The target is a type II toxin-antitoxin system PemK/MazF family toxin from Aureimonas.

Target sequence: MLTAISSATLLRRSPSGTAKRTRRATPIFRRGDIVRVPFPFVETNRTRNRPGLVVSNGTTSSRFGLLWVVMITGAGHEPWPEDVDVGPSHADFGLAIPSRIRVAKIAAISASQASLVGQIDKTILDAVMKRVRAIVGLD

Starting binder sequence: MIELKKRIIDGEPYYVLYIQNKKGEFIEISLNLDAYGLDPDDKEDYDLVMEYFKEMAKDILENQ

The two are predicted to dock like this:
């Protein structure tokens, strides 16, 4: 079962930020937050700053210091089967252009590397989580 | 199918977990190893990462 991982063991190996520590604690992010992060692109071997959707639980993220961030991409790109459209309210969520949530692409990223952009609405978040659960659960 | 692969991205070592369900739908999850002092060739570190992914998967499946 999943109870074998010790949070203390992983945290013992988790690095602190490499920057000078002159600030207070890192902000806590929650499922549904839209953040800007250095997203690793496996296919191009590059890291690029992009918006992403936090799908990890805030409690679990605090325990491990890592967010699961789903890639958000522009709606002008070719859609993938697992994509969820953001729809016409993208600006209300903090997204400058029409966008898609690319469920197939997730990065485990330190909360210290994320900055808040906005929040997705509940309807879209529920659609994203349904798709993520269907894949992670091996449906 | 669940498969963990080693990758180099921007010169840094990563684990990438690939998950594919019975319908052929796909997620890849990338984790930078150097950011957490993890060694891609250390079995104990491999086990820690796999348990981390299992814990997060449990959280995704059980928490709304």
């Amino acid at each position: 079962m999943l109870t074998a991982i010790s949070s203390a063991t992983l945290l013992r190996r988790s690095p602190s930020g490499t920057a000078k520590r002159t600030r207070r604690a890192t902000p806590i992010f929650r499922r549904g937050d839209i953040v800007r992060v250095p997203f690793p692109f496996v296919e191009t071997n590059r890291t690029r700053n992009r918006p992403g959707l936090v799908v990890s639980n805030g409690t679990t993220s605090s325990r491990f210091g890592l967010l699961w961030v789903v890639m958000i991409t522009g709606a002008g790109h070719e859609p993938w089967p697992e994509d969820v459209d953001v729809g016409p309210s993208h600006a209300d969520f903090g997204l400058a252009i029409p966008s898609r949530i690319r469920v197939a692409k997730i990065a485990a990223i330190s909360a210290s590397q994320a900055s808040l952009v906005g929040q997705i609405d509940k309807t879209i978040l529920d659609a994203v989580m349904k798709r993520v659960r269907a894949i992670v659960g091996l449906d | 199918m669940i498969e963990l692969k080693k990758r180099i991205i921007d010169g840094e070592p990563y684990y990438v977990l690939y998950i594919q369900n019975k319908k052929g739908e796909f997620i890849e999850i990338s984790l930078n190893l150097d950011a957490y002092g993890l060694d891609p060739d250390d079995k104990e570190d491999y086990d820690l990462v796999m348990e981390y992914f299992k814990e997060m998967a449990k959280d995704i499946l059980e928490n709304q």

All structures and binding effects here, however plausible, are computed and have not been measured.

The first design mutates the binder's lysine 22 to histidine, isoleucine 27 to glutamate and glutamate 55 to glutamine. Lys22 makes a backbone hydrogen bond with the target's Asp139, Ile27 nestles among its Val103, Ile106, Val132 and Ile135, and Glu55 forms a salt bridge with its Arg63. The design ranks far worse than the start, which remains the incumbent. No reliable pose emerges. Burying a charge in Ile27's hydrophobic pocket is the likeliest cause, though the mutations are not tested separately.

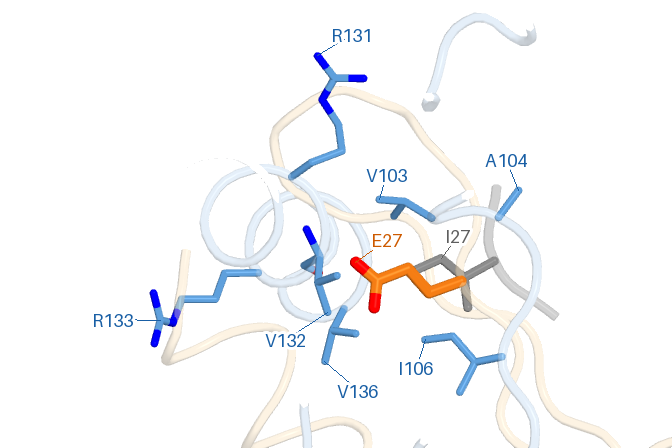
Isoleucine 27 to glutamate, overlaid on the earlier pose near the target's Val103, Ile106 and Val132, with the old side chain gray, the new one orange and target residues blue. Here and below, any dashes link polar atoms that lie close in one sampled model; some don't hold up in repeat predictions, and the text doesn't count them.

Next come glutamate 28 to phenylalanine, leucine 31 to phenylalanine, tyrosine 52 to aspartate and isoleucine 60 to valine. Glu28 pairs with the target's Lys105 and the backbone of Ala104 and Ile106, Leu31 rests on its Leu66 and Ala108, and Tyr52 and Ile60 both touch its Trp68. Predicted binding is far weaker. The binder shifts: Phe28 turns to the target's Trp68 and Ile106 without the backbone bonds, Phe31 loses contact, Asp52 meets Ser6 and Val60 moves toward Asn57. Disrupted pairing of the binder's third strand with the target probably contributes.

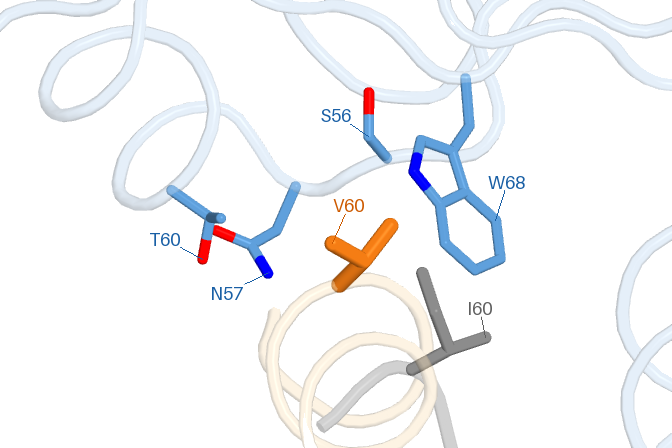
Isoleucine 60 to valine, with the old binder overlaid on the new pose, beside the target's Ser56, Asn57, Thr60 and Trp68.

Leucine 48 to lysine alters a helix residue that only grazes the target's Ile5. The rank is essentially unchanged, and the incumbent stays. Lys48 finds no lasting partner, so it probably faces solvent.

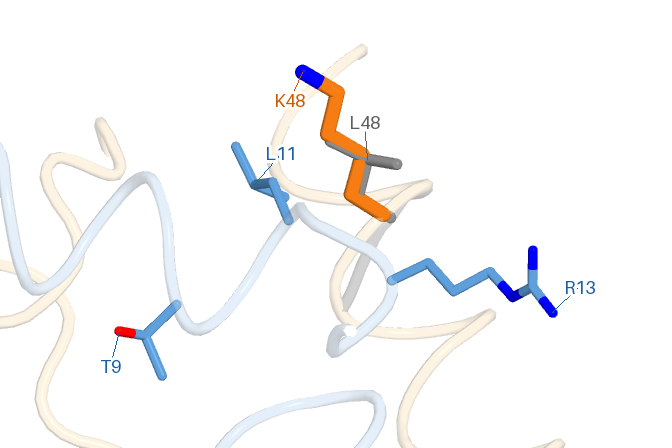
Leucine 48 to lysine, with the target's Thr9, Leu11 and Arg13.

Another design combines leucine 31 to phenylalanine, alanine 35 to glutamate, glutamate 51 to arginine and methionine 56 to lysine. Leu31 lies on the target's Leu66 and Ala108, and Met56 on its Ser56, Thr60 and Trp68; the other two have no steady contact. This set is predicted to weaken binding greatly. The binder docks differently, with Phe31 on the target's Ile97, Glu35 paired with its Arg36, and Arg51 and Lys56 unengaged. An oversized ring at 31 or a charge beside Trp68 could each spoil the original fit.

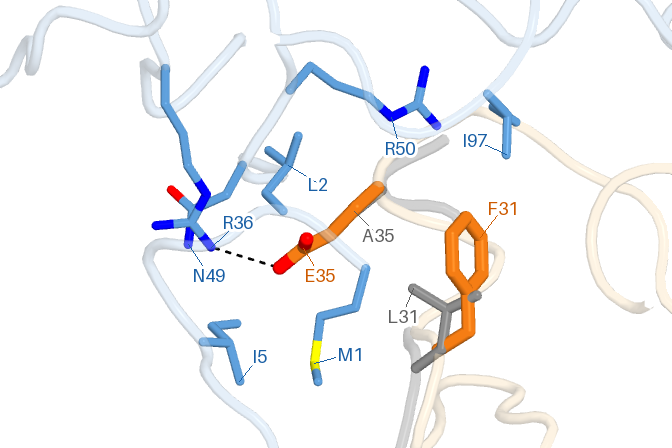
Leucine 31 to phenylalanine and alanine 35 to glutamate, with the old binder overlaid on the new pose, near the target's Arg36 and Ile97.

Isoleucine 27 to asparagine is tried with alanine 35 to leucine and glutamate 51 to lysine. Only Ile27 has steady contacts, in the pocket around the target's Ile106 and Ile135. The design ranks far below the incumbent. Again the model cannot place the binder with confidence, which suggests that the pocket rejects polar side chains even when uncharged.

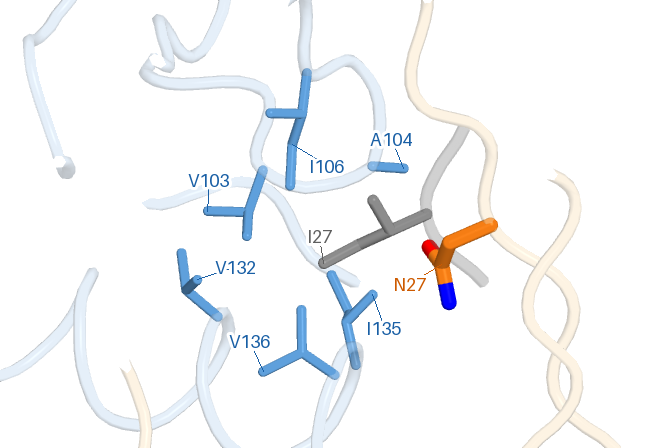
Isoleucine 27 to asparagine, among the target's Val103, Ile106, Val132 and Ile135.

Aspartate 10 to glutamate lengthens a loop residue that hydrogen bonds with the target's Asn45 and Thr47 and leans on its Arg46. Predicted binding holds level, and the mutation is not kept. Glu10 retains the bonds to the target backbone but loses the one to Thr47's side chain, which therefore seems dispensable.

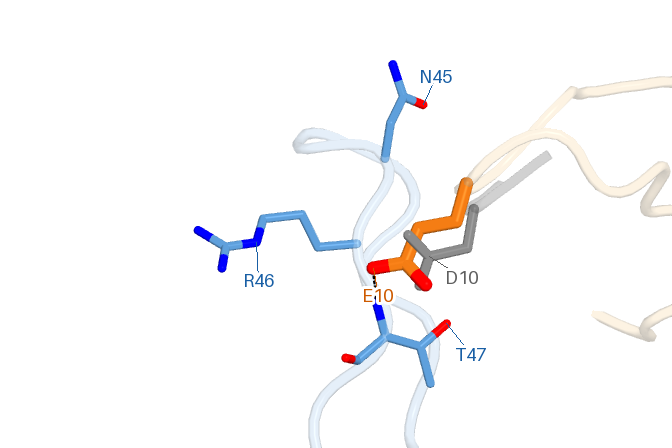
Aspartate 10 to glutamate, beside the target's Asn45, Arg46 and Thr47.

Isoleucine 29 to valine trims a strand residue lying against the target's Trp68 and Ile106. The design ranks alongside the incumbent without replacing it. Val29 touches the same residues, so a smaller branched hydrophobe apparently suffices.

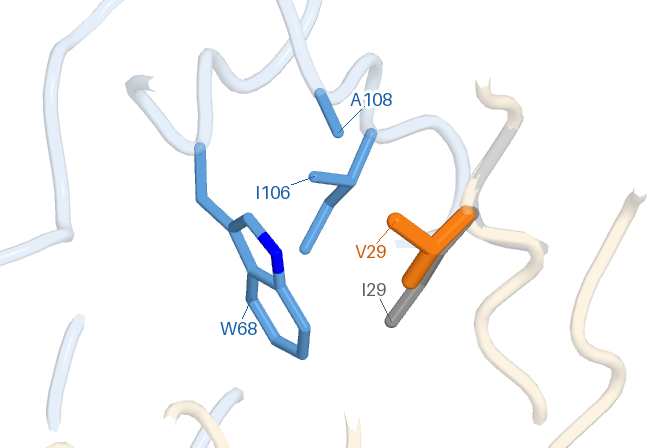
Isoleucine 29 to valine, with the target's Trp68, Ile106 and Ala108.

Glutamate 51 to arginine, now alone, reverses the charge of a helix residue with no steady contact. It makes no real difference to the rank. Arg51 is also unengaged, so the earlier large loss that included it more likely came from the accompanying mutations.

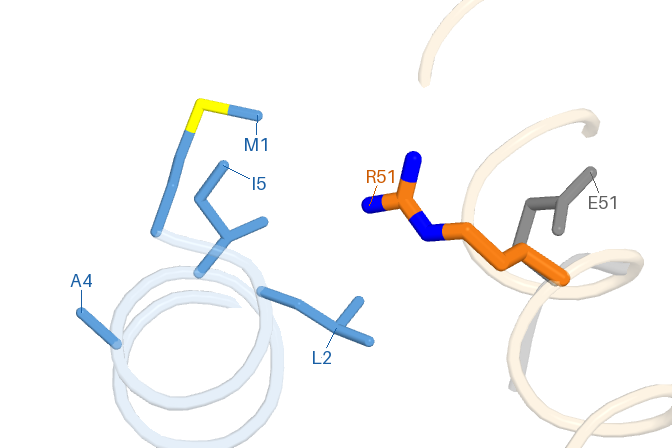
Glutamate 51 to arginine, with the target's Met1, Leu2, Ala4 and Ile5.

Aspartate 59 to glutamine replaces a residue that forms a salt bridge with the target's Arg31 and hydrogen bonds with its Asn57 and Thr60. Binding is predicted to stay about the same, and Asp59 remains. Gln59 merely brushes Arg31 and Thr60. The lost bonds may be worth little because water competes for them, or new packing elsewhere, such as the binder's Leu38 on the target's Phe64, may compensate.

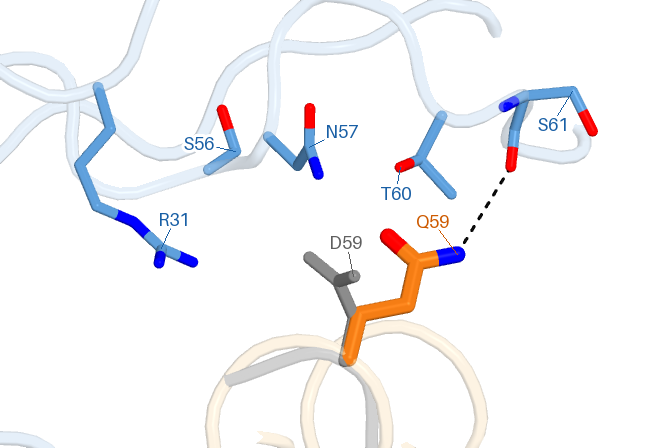
Aspartate 59 to glutamine, near the target's Arg31, Asn57 and Thr60.

Aspartate 45 to leucine changes a helix position that makes no lasting contact. The rank hardly moves, and the incumbent stands. Leu45 also stays clear of the target, presumably leaving its hydrophobic surface nothing to bury against.

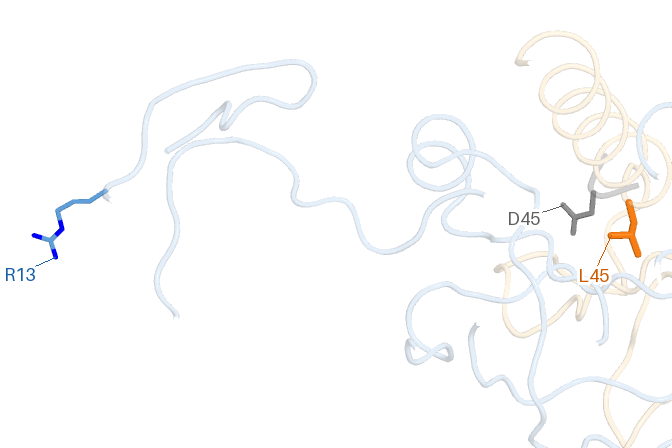
Aspartate 45 to leucine, with the target's Arg13.

The next design carries tyrosine 14 to alanine, aspartate 45 to glutamate, glutamate 51 to aspartate and leucine 61 to glutamine. Tyr14 covers the target's Pro40, Leu61 sits against its Arg133, Val136 and Gly137, and the acidic residues make no steady contact. It is predicted to bind far worse. No trustworthy pose is found. Since positions 45 and 51 tolerate more drastic swaps, lost nonpolar packing at 14, 61 or both is the probable cause.

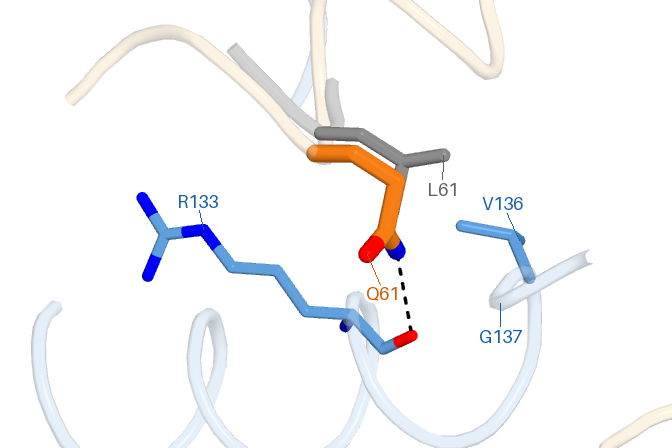
Leucine 61 to glutamine, beside the target's Arg133, Val136 and Gly137.

Glutamine 20 to threonine affects a residue in the binder's second strand that just reaches the target's Leu138. The design ranks better and becomes the incumbent. Thr20 touches Leu138 just as lightly, so the contacts do not explain the gain. Threonine favors strand conformations and may steady the segment where the binder's Ile19 and Asn21 meet the target's C-terminal helix.

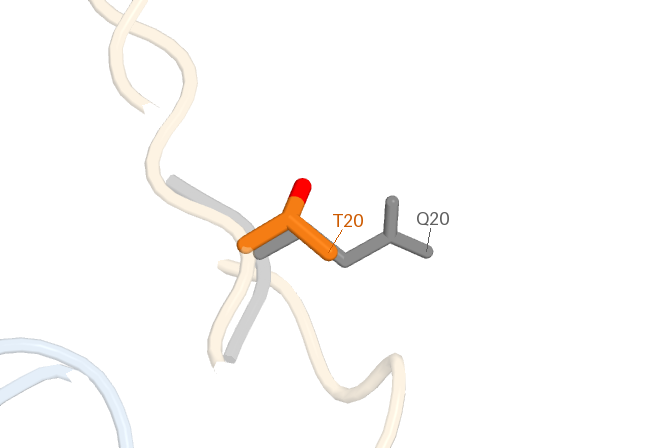
Glutamine 20 to threonine, with no target residue close enough to be drawn.

Tyrosine 36 to histidine changes a loop residue that, in the new incumbent, touches the target's Leu10 and Leu66 and makes a backbone bond with its Ala8. Predicted binding is much as before, so Tyr36 stays. His36 loses the bond but keeps the packing, suggesting that either ring can serve.

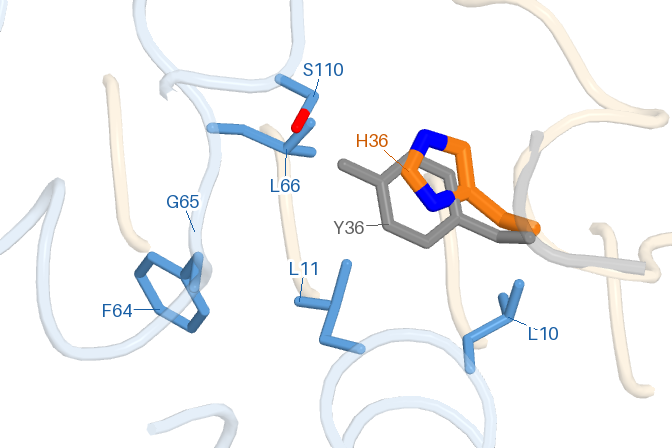
Tyrosine 36 to histidine, near the target's Leu10, Phe64 and Leu66.

Glutamate 25 to glutamine, tyrosine 52 to aspartate and methionine 56 to isoleucine arrive together. Glu25 sits close to the target's like-charged Glu82. Tyr52 touches the target's Phe64, Leu66 and Ala108 and hydrogen bonds with its Trp68, which Met56 also contacts. The combination is predicted to strengthen binding, and all three mutations enter the incumbent. Gln25 now hydrogen bonds with Glu82, plausibly turning repulsion into attraction. Asp52 bonds with the target's Ser61 and the backbone of its Arg63, while Ile56 keeps a hydrophobe on Trp68. None can be credited alone, and Asp52 also appeared in a far worse design, so any benefit from it may depend on context.

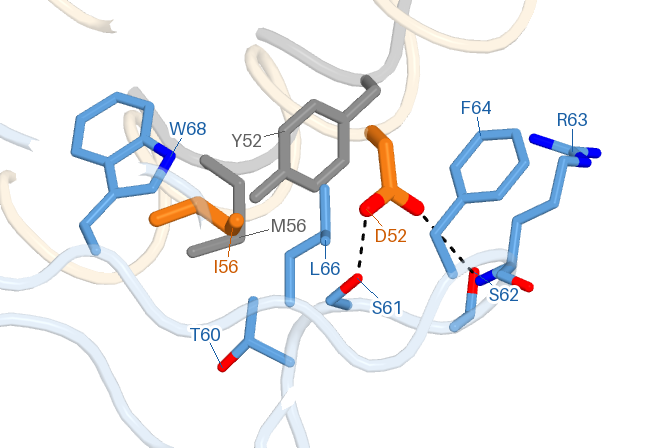
Tyrosine 52 to aspartate and methionine 56 to isoleucine, beside the target's Ser61, Arg63, Phe64 and Trp68.

Serine 30 to lysine enlarges a residue whose backbone pairs with the target's Ile106 and Ala108. The design ranks level with the incumbent and is set aside. Lys30 preserves the pairing and reaches the target's Pro40, while the binder's Glu28 loses touch with Val42. The backbone seems to matter more here than the side chain.

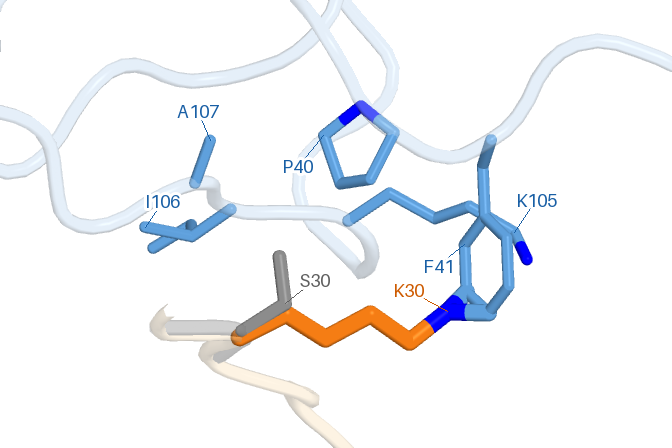
Serine 30 to lysine, with the target's Pro40, Lys105 and Ile106.

Then come lysine 22 to asparagine, isoleucine 29 to glutamine and glutamine 64 to phenylalanine. Lys22 holds the target's Asp139, Ile29 lies on its Trp68 and Ile106, and Gln64 hydrogen bonds with its Arg133. The result ranks far worse. Asn22 lets go of Asp139, Gln29 keeps its neighbors, and Phe64 of the binder spreads over the target's Arg31, Leu125, Asp126, Met129 and Arg133. That added packing may be outweighed by the lost bonds and by an amide in a hydrophobic site where valine was tolerated.

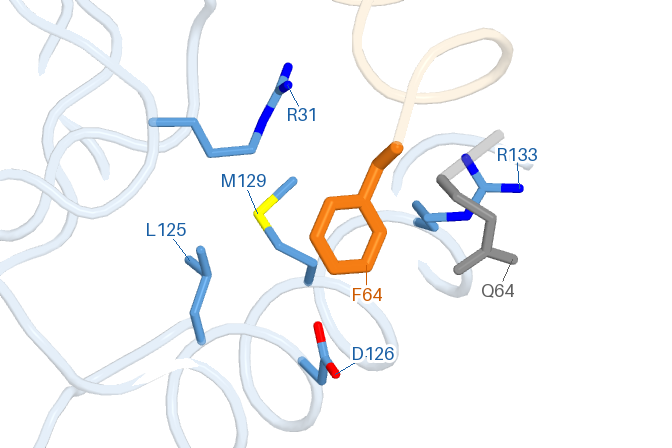
Glutamine 64 to phenylalanine, near the target's Arg31, Leu125, Met129 and Arg133.

Another design joins tyrosine 14 to arginine, lysine 23 to arginine, glutamine 25 to asparagine and aspartate 59 to lysine. Tyr14 rests on the target's Pro40, Lys23 skims its Asp139, Gln25 bonds with its Glu82, and Asp59 pairs with its Arg31. These mutations are predicted to weaken binding, so the incumbent stays. Arg14 trades Pro40 for bonds to the backbone of the target's Phe41 and Thr44, and the binder's Ile9 loses Pro40 and Val42. Arg23 changes little, Asn25 drops the Glu82 bond, and Lys59 brings a like charge near Arg31. Uncovering the Pro40 patch is one plausible cost among several.

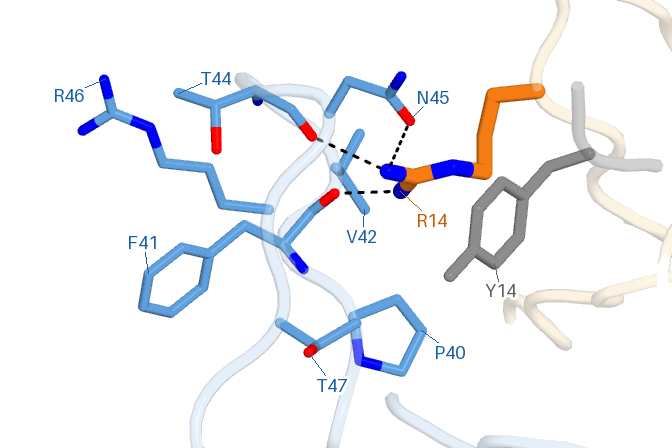
Tyrosine 14 to arginine, beside the target's Pro40, Phe41, Val42 and Thr44.

Arginine 7 to glutamate is combined with serine 30 to threonine, alanine 35 to arginine and glutamate 55 to histidine. Arg7 touches the target's Val42, Ser30 pairs with its Ile106 and Ala108, Ala35 has no steady partner, and Glu55 hydrogen bonds with its Ser62. The design is predicted to bind better and takes over as incumbent. Glu7 only brushes Val42, Thr30 keeps the pairing and reaches the target's Pro40, Arg35 hydrogen bonds with its Gln113, and His55 settles against its Ser61. Lys30 also reached Pro40 without benefit, so threonine's strand preference or the new Gln113 bond are more plausible explanations, though neither is isolated.

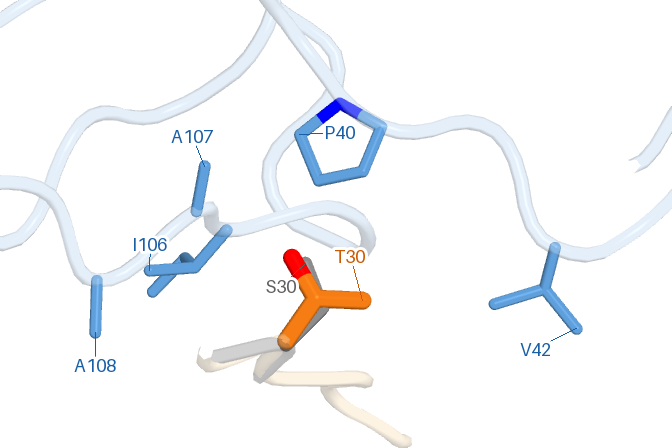
Serine 30 to threonine, with the target's Pro40, Val42, Ile106 and Ala108.

This design is the best overall, ranking far better than the start with a confidently modelled interface. It carries Glu7, Thr20, Gln25, Thr30, Arg35, Asp52, His55 and Ile56.

Final binder sequence: MIELKKEIIDGEPYYVLYITNKKGQFIEITLNLDRYGLDPDDKEDYDLVMEDFKHIAKDILENQ

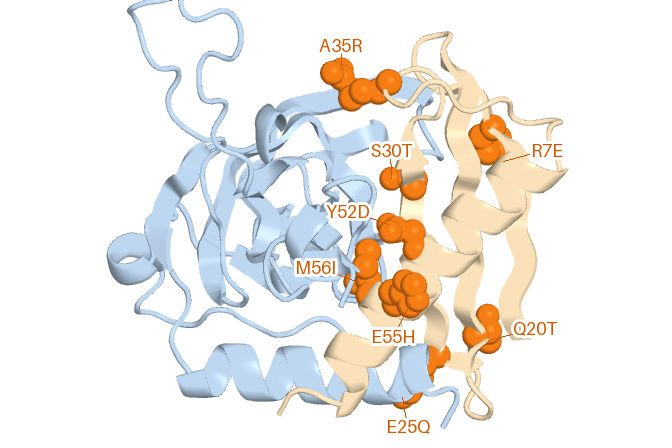
The final complex, with the target pale blue, the binder pale orange and side chains that differ from the start shown as orange spheres.

The predictions favor a binder strand whose backbone at positions 28 and 30 pairs with the target's Ala104, Ile106 and Ala108, flanked by aliphatic side chains. Isoleucine at 27 fills the pocket of the target's Val103, Ile106, Val132 and Ile135, isoleucine or valine at 29 meets its Trp68, and leucine at 31 covers its Leu66. The favored designs also keep binder hydrophobes at 53, 56 and 60 on Trp68, Leu61 on the target's Val136, and Ile9 and Tyr14 over its Pro40.

Around this core, they favor threonine at binder position 20, the only gain traced to a single mutation. With less certainty, they favor glutamine at 25 facing the target's Glu82, aspartate at 52 against its Ser61 to Arg63 loop, and arginine at 35 reaching its Gln113. Binder positions 45, 48 and 51 tolerate change but show no gain from it. The mutations to avoid, all judged from combined designs, are polar or charged residues at 27, 29 and 61, lysine at 56, phenylalanine at 28 or 31, and loss of the ring at 14.